Student: The target is an exoribonuclease phosphorolytic domain-containing protein from Agaricales, and the binder is a minibinder.
Target sequence: MSRRDGRKNNDLRDLSVDFDDLARVDGSARFGFGPENLALASLSGPIEVRLSAENPSKATLDVHLRPLSNVSATESKSLASAIASALTPSLLLTQNPRTLVQLVVQALSLPPKAWKDGLTAAMINASTLAFLNAASIPMKGIVCAVTVGRLASSKQFIVDPSGEEAALLDAGGCFAFLFADGLDERAKCVWTNWRSFSGGFEEKDLVQARNVASESAREVWSKMKLCVNYREQPGLKAQAEKNDGPGEDSDDDKMII
Starting binder sequence: NRYVDQLEAVVDAGITDEASRKAFKRLRQILDFVFSGSDSPDARRSRRLAARGDRLLDEYERR

Modelled complex:
Amino acid sequence: MSRRDGRKNNDLRDLSVDFDDLARVDGSARFGFGPENLALASLSGPIEVRLSAENPSKATLDVHLRPLSNVSATESKSLASAIASALTPSLLLTQNPRTLVQLVVQALSLPPKAWKDGLTAAMINASTLAFLNAASIPMKGIVCAVTVGRLASSKQFIVDPSGEEAALLDAGGCFAFLFADGLDERAKCVWTNWRSFSGGFEEKDLVQARNVASESAREVWSKMKLCVNYREQPGLKAQAEKNDGPGEDSDDDKMII
Amino acid sequence: NRYVDQLEAVVDAGITDEASRKAFKRLRQILDFVFSGSDSPDARRSRRLAARGDRLLDEYERR
């Protein structure tokens, strides 16, 4: 069975990346996979907290999701917890003791009811970019999240399933990876909610899904770098990939010492 | 690279208030991400500007 939108199994949809106006918050960013699963994250802090909420050894990360019409309050709290869990390994919170960092995350598009893992991945990606944009908390690296699903019919794994593809899956989830300096080839999986939709799954299926996700998360990481570099010209990314970039003019590999 | 030019402008003007401090920290962190693993001329220039800016930031924060 081929994917209806013409993608290969390991293809991501086009990414949306933007750093928004920063005058009202310390940092903000948008991230999206294709036309759906667009998220916005806004970061405030660190700010000093009242004595009763103070953590003397580190900053407290508080994640709040804006309400969505098709996401219950319980689901919102679960998703906020997932975002916090995915991001915390990337943050040097001990350098801001007795402070609060507030992260507000919202969907800019309504997620498919049956498949919210795409939104989860977009929210994690928007959040790590908001921390990057704010520069208020030192970071160990960047967190990149991606979704993987397993097709019930073929047992093949597909990356970044659309809402229409969700009905075809018998397992799926979001994987988040930390890309830190000095770990170029071995991004660490820091969070996942991989699960079966039709019963149990074998441990080898999780390992395979994580390996597929790891390769796709590296592509997200690379594309984020490109999108950030060209954020006012998002179309140039597609053109640059097609044209292999114009970096020909420097004719002087000979200047090596 | 437009971000490297913006970083240079901030560093040349100096870090004298919260607005310039925030601008420097943001540009420095974005460019560290963009040029991670790169040794291009723009990456090297970015790192030199960041080093200059770090000293200015230290002076500002000691006030």
All structures and binding outcomes discussed here are computed, not measured. The first step is Ile30Tyr, on the binder's second helix. What does it do?

Tutor: It is predicted to diminish binding, and by a large margin, so the parent sequence stays as it is. The binder's Ile30 rests against the target's Phe19. With Tyr30 the model gives no placement it trusts, so the contacts cannot say why the swap fares badly.

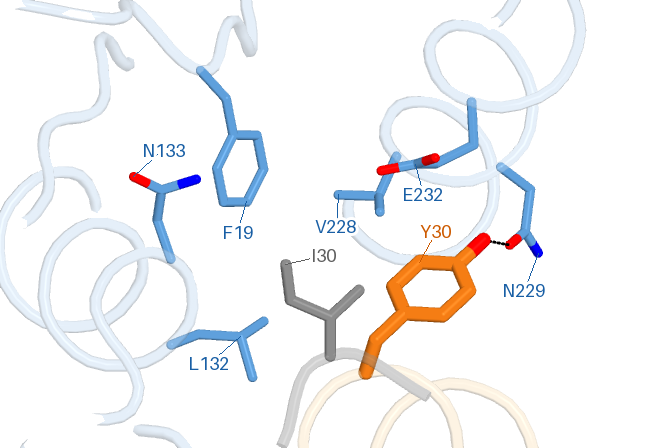
Binder swap Ile30Tyr, with the old side chain in gray, the new one in orange and target residues, including Phe19, Leu132 and Val228, in blue. Throughout, dashed lines are the polar contacts of just the one model drawn; the text counts only contacts that most of the models share.

Student: The next step makes three swaps on the same helix: Arg26Asn, Phe33Asp and Val34Asp. How does the trio do?

Tutor: Computed binding goes down, and none of the three is kept. In the parent sequence, the Arg26 side chain hydrogen-bonds to the backbone of the target's Asn133. Phe33 fills a mostly greasy patch made by the target's Leu132, Ile142, Trp221, Met224 and Lys225, while Val34 touches Val228 and Asn229. The variant has no reliable pose. A fair inference is that charged aspartates suit that greasy patch poorly, but the swaps came together, so the blame can't be divided.

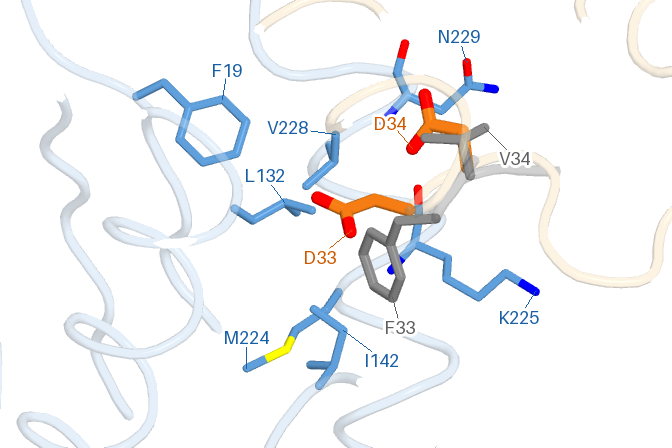
Binder swaps Phe33Asp and Val34Asp, laid onto the earlier design's pose, near target residues Leu132, Ile142, Met224, Lys225 and Val228.

Student: Now Asn1Gln, in the loop at the start of the binder. Asn1 hydrogen-bonds to the target's Asn229. Does a longer side chain of the same kind matter?

Tutor: The variant is more likely to bind, by the model, and Gln1 joins the parent sequence. The contacts don't readily explain it: the bond to Asn229 goes, and Gln1 only brushes the target's Glu232. The whole binder also shifts a little, so the benefit may come from the new seating rather than from Gln1's own touch.

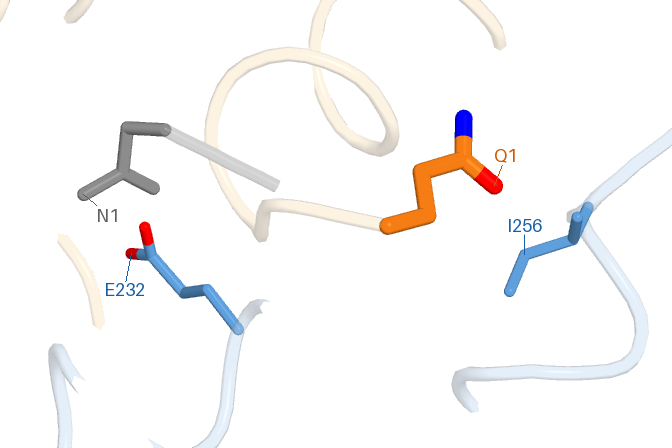
Binder swap Asn1Gln, with the old binder laid onto the new pose, near target residues Glu232 and Ile256.

Student: With Gln1 in place, Ile30Tyr comes up again. Is the answer any different?

Tutor: It is still expected to hurt, though not as severely as before, and Ile30 stays. This time there is a pose to read. Tyr30 leaves the target's Phe19 and lies against Val228. Nearby, the binder's Tyr3 gains a side-chain hydrogen bond to the backbone of Val228 and a contact with Asn229, but Val34 loses its hold on Val228. Perhaps the bulkier ring crowds its neighbours here, so that what it gains is offset by what they lose.

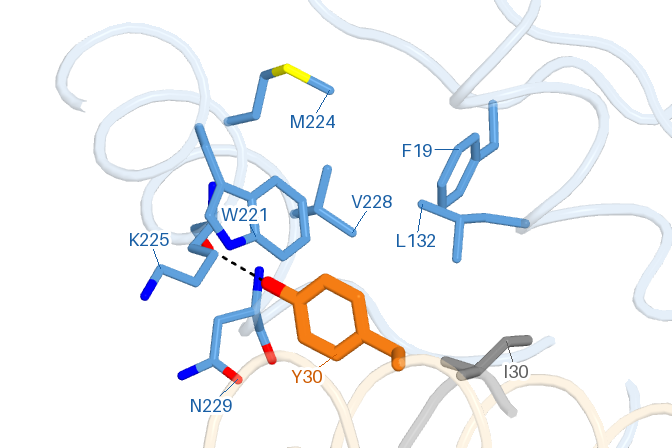
Binder swap Ile30Tyr in the Gln1 parent sequence, near target residues Phe19, Leu132, Val228 and Asn229.

Student: The next step is Ser36Val, in the loop just after the second helix. Ser36 bonds to the target's Lys225 through both its backbone and its side chain. What happens when a greasy residue replaces it?

Tutor: Computed binding stays about level, so the swap is not adopted. Val36 gives up both bonds to Lys225 and touches the target's Gly182 instead. As the binder shifts, Tyr3 reaches Phe19, Ile30 reaches Leu132 and Phe33 reaches Met139. Against that, Phe33 lets go of Met224 and Lys225, and Val34 lets go of Val228. The likely reading is that lost polar contacts and new greasy ones roughly cancel.

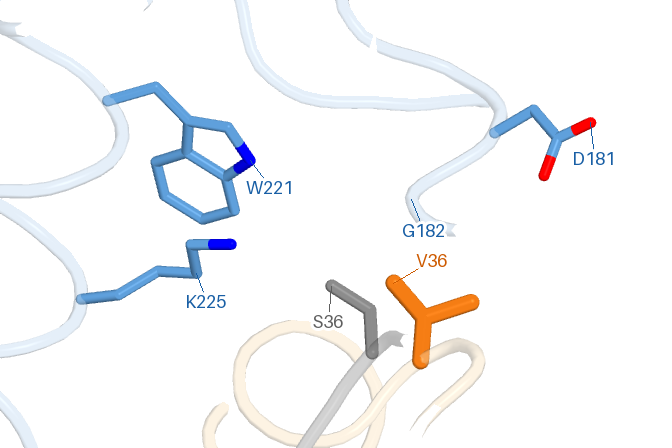
Binder swap Ser36Val, near target residues Asp181, Gly182, Trp221 and Lys225.

Student: Position 30 returns with Ile30Pro. What does proline do in the middle of that helix?

Tutor: This one is computed to be strongly unfavorable, and Ile30 is retained. There is no dependable pose to compare with the old contact on the target's Phe19. General chemistry offers a likely reason: proline lacks the backbone hydrogen that a helix uses to hold itself together, so it probably disturbs the very helix that carries most of the contacts.

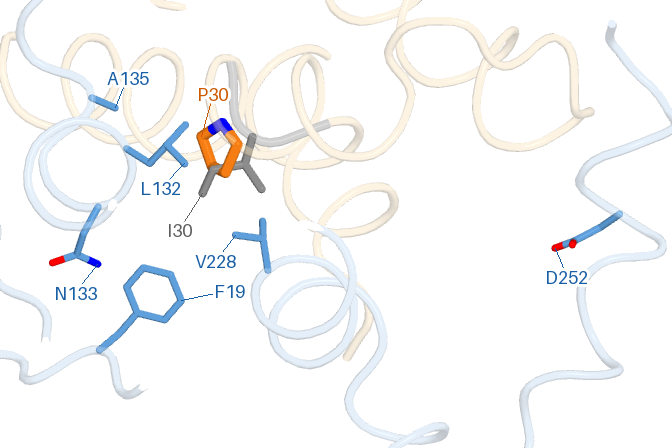
Binder swap Ile30Pro, near target residues Phe19, Leu132, Asn133 and Val228.

Student: Then Tyr3Leu, on the first helix. In the parent sequence Tyr3 lies against the target's Val228. What does the smaller side chain do?

Tutor: Computed binding goes up, and Leu3 is carried forward. Leu3 moves onto the target's Asn229, while the binder's Ile30 and Phe33 both come into contact with Val228. Val34 loses its touch there. One inference is size: without the tyrosine ring, there is room around Val228 for the greasy side chains of the second helix.

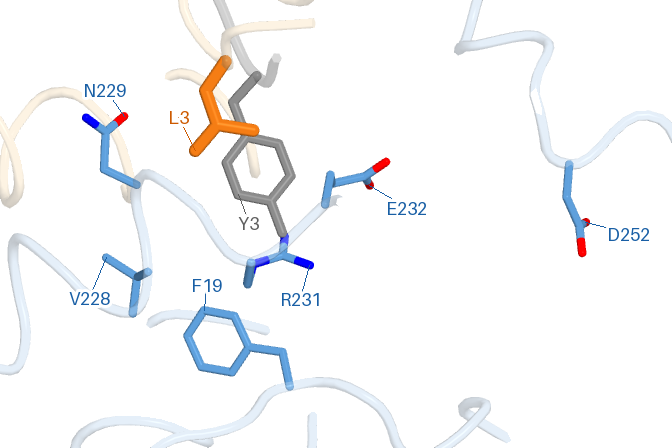
Binder swap Tyr3Leu, near target residues Phe19, Val228, Asn229 and Arg231.

Student: The next step combines Leu27Asn, Ile30Tyr and Ser36Val. Two of those have been tried alone. What about all three, now that Leu3 is in place?

Tutor: Together they are predicted to boost binding, and all three enter the parent sequence. Leu27 hardly met the target before, and Asn27 has no lasting contact. Tyr30 now touches the target's Leu132, Asn133, Val228 and Arg231, and hydrogen-bonds to Asn133. Val36 trades the bonds to Lys225 for contacts with Asp181 and Trp221. Elsewhere, the Lys22 side chain bonds to the backbone of Asp26, and Val34 regains Val228 and adds Lys225. Tyrosine can use both its ring and its hydroxyl here, which may be part of the gain, but no single swap can be given the credit.

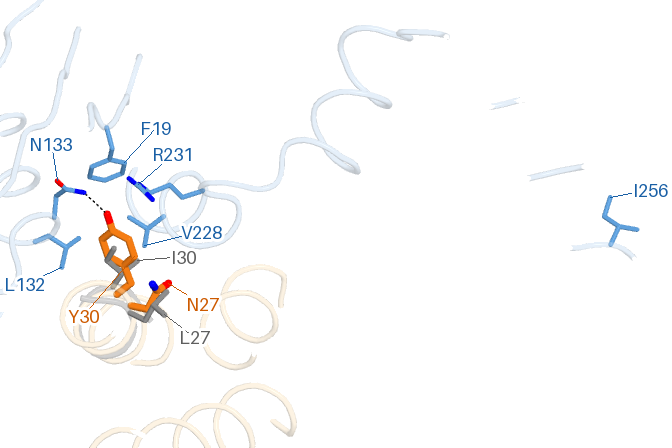
Binder swaps Ile30Tyr and Leu27Asn, near target residues Leu132, Asn133, Val228, Arg231 and Ile256.

Student: Now a step that partly goes back: Tyr30Ile and Val36Ser, along with a new swap on the first helix, Gln6Arg. How does that compare?

Tutor: It is much less likely to bind, by the model, so Gln6, Tyr30 and Val36 all stay. Ile30 returns to the target's Phe19 and Leu132 but loses the hydrogen bond to Asn133. Ser36 recovers its bonds to Lys225 and gives up Asp181 and Trp221. Arg6 swaps a side-chain bond to the backbone of Arg231 for one to the backbone of Pro234, and touches Gln233. Lys22, Gln29 and Val34 each lose a contact too. Losing what Tyr30 reached probably matters, though Gln6Arg may share the blame.

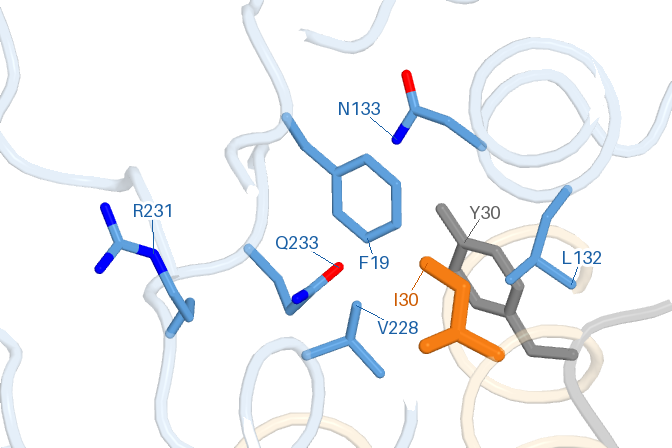
Binder swap Tyr30Ile, near target residues Phe19, Leu132, Asn133, Val228 and Arg231.

Student: Lys25Tyr is next, on the second helix. Lys25 only grazes the target's Ala135. Is there room for an aromatic ring?

Tutor: The swap is expected to hurt binding badly, and Lys25 remains. The variant has no trustworthy pose, so the contacts don't explain the drop. All that can be said is that a position with little contact of its own is still not free to change.

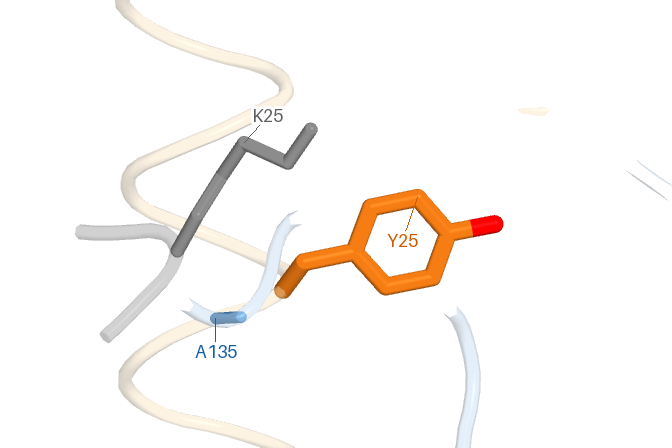
Binder swap Lys25Tyr, near target residue Ala135.

Student: The next step pairs Asp32Glu, on the second helix, with Ser46Ala, on the third. Neither residue meets the target. Can such swaps matter?

Tutor: Yes: the pair is computed to be favorable, and both swaps are kept. Asp32Glu keeps the negative charge on a slightly longer side chain, and Ser46Ala removes a small polar group. Neither new residue touches the target, so the contacts give no reason, and the two effects can't be separated.

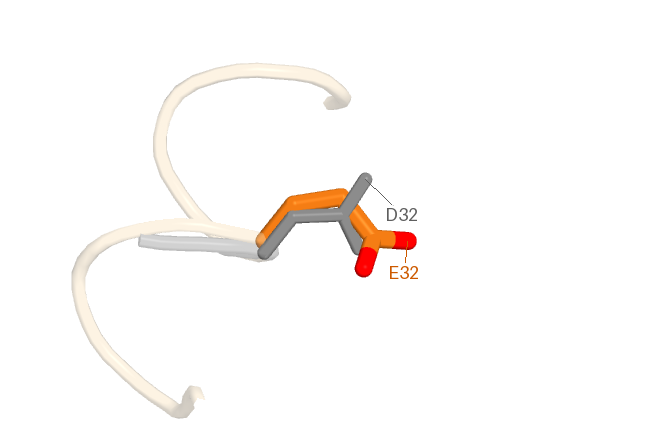
Binder swap Asp32Glu, with no target residue close enough to be drawn.

Student: Then Gln29Ile. Gln29's side chain bonds to the backbone of the target's Phe131 and Leu132, and it also touches Leu132, Ala135 and Met139. Could a greasy residue do as well?

Tutor: Not according to the model: binding is predicted to fall sharply, and Gln29 stays. Ile29 cannot make those side-chain hydrogen bonds, and that is the likely cost. The binder settles in a different pose, where Ile29 lies against the target's Phe19, Asn133 and Val228.

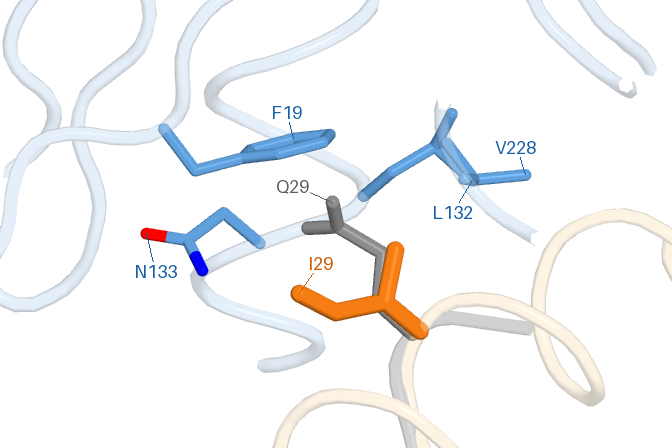
Binder swap Gln29Ile, with the old binder laid onto the new pose, near target residues Phe19, Leu132, Asn133 and Val228.

Student: The next step joins Leu3Asn on the first helix to Phe33Tyr on the second. What do they do together?

Tutor: Computed binding drops a long way, and both swaps are left out. In the parent sequence, Leu3 touches the target's Asn229 and pairs with it backbone to backbone, while Phe33 fills the patch formed by Leu132, Ile142, Trp221, Met224, Lys225 and Val228. The variant's pose is too uncertain to read, so this step alone can't show which swap does the harm.

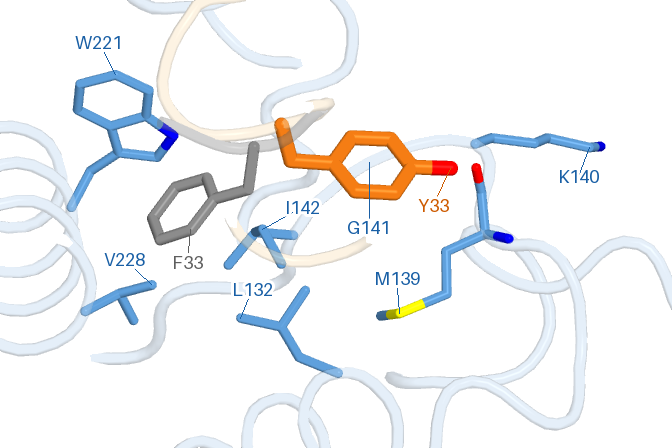
Binder swap Phe33Tyr, laid onto the earlier design's pose, near target residues Leu132, Met139, Ile142, Trp221 and Val228.

Student: Val36Ile adds just one carbon, at the loop position that touches the target's Asp181 and Trp221. Is bigger better?

Tutor: No, it is predicted to diminish binding greatly, and Val36 is kept. Ile36 holds both contacts and adds Ala180, and the backbone of Gly37 gains a bond to Asp181. Yet the binder shifts, and the backbone pairings of Gln1 with Arg231 and Leu3 with Asn229 disappear, as does the bond from Arg26's side chain to the backbone of Asp26. The extra bulk may be more than this spot can take without moving the rest.

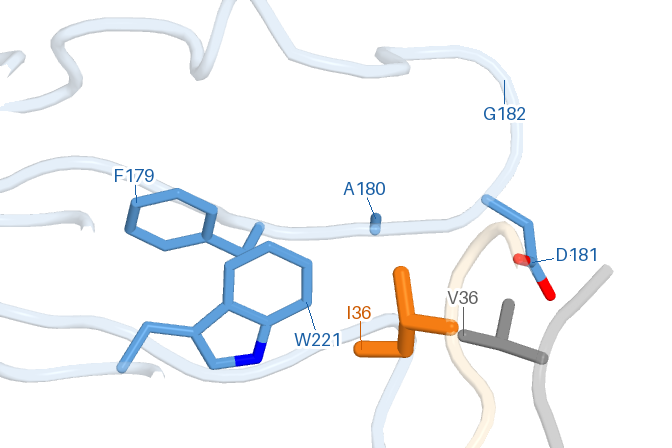
Binder swap Val36Ile, near target residues Ala180, Asp181, Gly182 and Trp221.

Student: Gln1Asn puts the original residue back at position 1. Does Gln1 still matter in the current parent sequence?

Tutor: It seems to, since the variant is less likely to bind, by the model, and Gln1 stays. Gln1 now pairs backbone to backbone with the target's Arg231 and touches Gln233. Asn1 has no steady contact, and with it go Arg2's touch on Tyr230 and Leu3's backbone pairing with Asn229. The shorter side chain may simply reach less of the target.

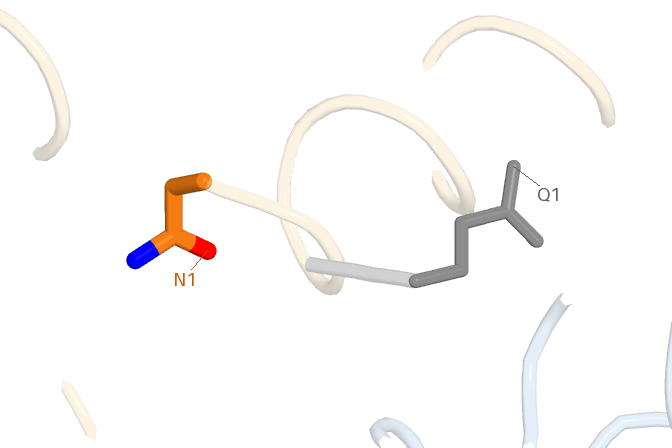
Binder swap Gln1Asn, with the old binder laid onto the new pose and no target residue close enough to be drawn.

Student: Asn27Ser is next, on the second helix, where Asn27 just grazes the target's Arg231. Is that a harmless place for a swap?

Tutor: It is computed to be unfavorable, so Asn27 is retained. Ser27 has no steady contact, but the larger change is elsewhere: the binder shifts, and the contacts of Gln1 with Arg231, Arg2 with Tyr230 and Leu3 with Asn229 are lost. Why so small a swap at position 27 should upset the first residues is not clear from the contacts.

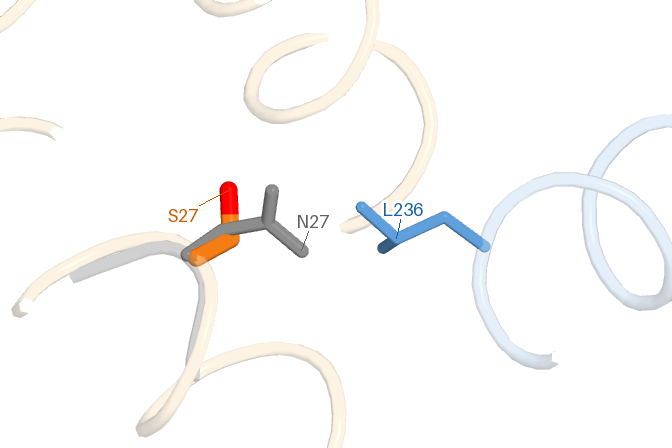
Binder swap Asn27Ser, with the old binder laid onto the new pose, near target residue Leu236.

Student: Phe33Tyr appears again, this time with Arg2Met in the opening loop. What comes of this pair?

Tutor: Binding is predicted to be essentially unchanged, so neither swap is adopted. Met2 still touches the target's Tyr230. Tyr33 keeps every contact Phe33 had, and its side chain adds hydrogen bonds to the backbone of Trp221 and Lys225. Meanwhile Arg26 loses its bond to the backbone of Asp26, and Gln29 its bond to that of Leu132. Gains and losses may balance. This also makes Leu3Asn the likelier culprit in the earlier pairing with Phe33Tyr, though that is not proven.

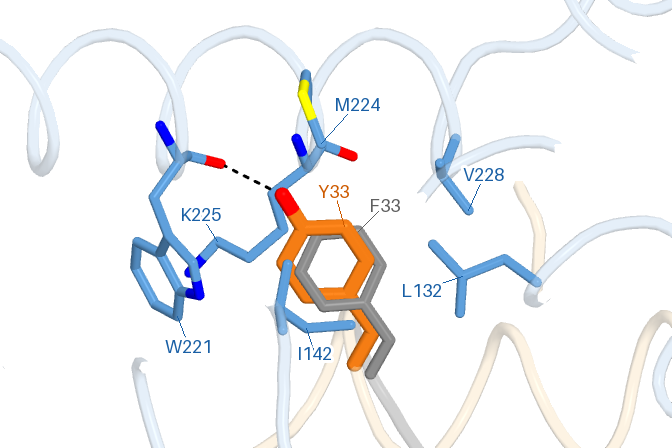
Binder swap Phe33Tyr, near target residues Leu132, Ile142, Trp221, Met224 and Lys225.

Student: The last step is Gln1Asn together with Phe35Gln, near the end of the second helix. Phe35 barely meets the target's Asn229. What is the result?

Tutor: The pair is expected to hurt a great deal, and the parent sequence stands. Neither Asn1 nor Gln35 has a steady contact. Leu3 loses its backbone pairing with Asn229, and Arg26 moves near the target's Arg231, where like charges should repel. Gln1Asn alone costs less than this, so Phe35Gln probably adds harm, though Phe35's few contacts don't show how.

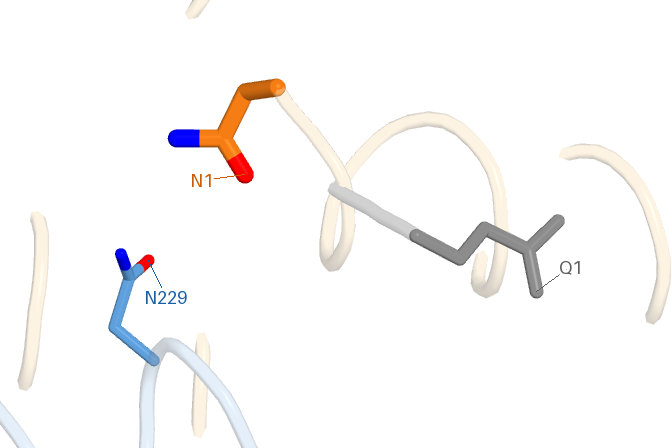
Binder swap Gln1Asn, with the old binder laid onto the new pose, near target residue Asn229.

Student: So which design ends up best overall?

Tutor: It is the parent sequence as it stood after Asp32Glu and Ser46Ala. It carries Asn1Gln, Tyr3Leu, Leu27Asn, Ile30Tyr, Asp32Glu, Ser36Val and Ser46Ala, and it is predicted to bind far better than the starting design.
Final binder sequence: QRLVDQLEAVVDAGITDEASRKAFKRNRQYLEFVFVGSDSPDARRARRLAARGDRLLDEYERR

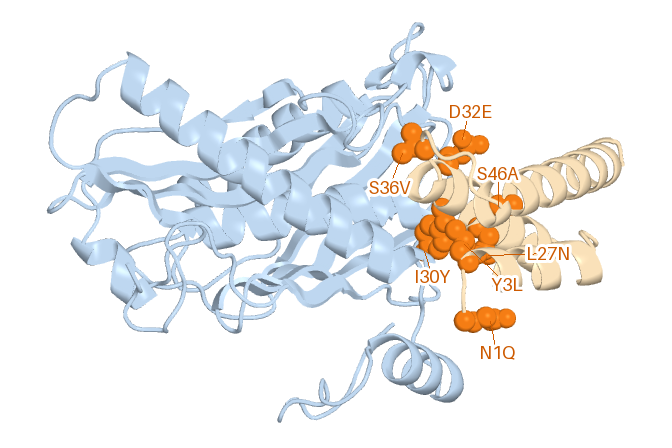
The whole final complex, with the target in pale blue, the binder in pale orange and the side chains that differ from the start as orange spheres.

Student: What, then, does this target want from a binder?

Tutor: The predictions favor a second helix that is greasy at its center and polar around it. Position 33 needs a large aromatic side chain for the patch around the target's Leu132, Trp221 and Met224. Phe serves well and Tyr looks tolerable, while Asp was part of a losing trio. Val34 supports it against Val228. Position 29 wants Gln, whose side chain bonds to the backbone of Phe131 and Leu132; Ile is a poor substitute. Positively charged Lys22 and Arg26 suit the target's acidic Asp26 and Asp21, with which they form salt bridges in the final model.

Position 30 depends on its surroundings. Tyr loses to Ile while Tyr3 is present, yet belongs to the winning trio once Leu3 is there. Proline is best avoided. Position 36 favors Val in the final setting, but Ile appears too big.

At the front end, Gln1 is favored over Asn in every comparison, and Leu3 over Tyr, with Asn at position 3 under suspicion. Finally, residues with little contact still deserve care: swaps at Lys25 and Asn27 are predicted to cost binding for reasons the contacts don't reveal.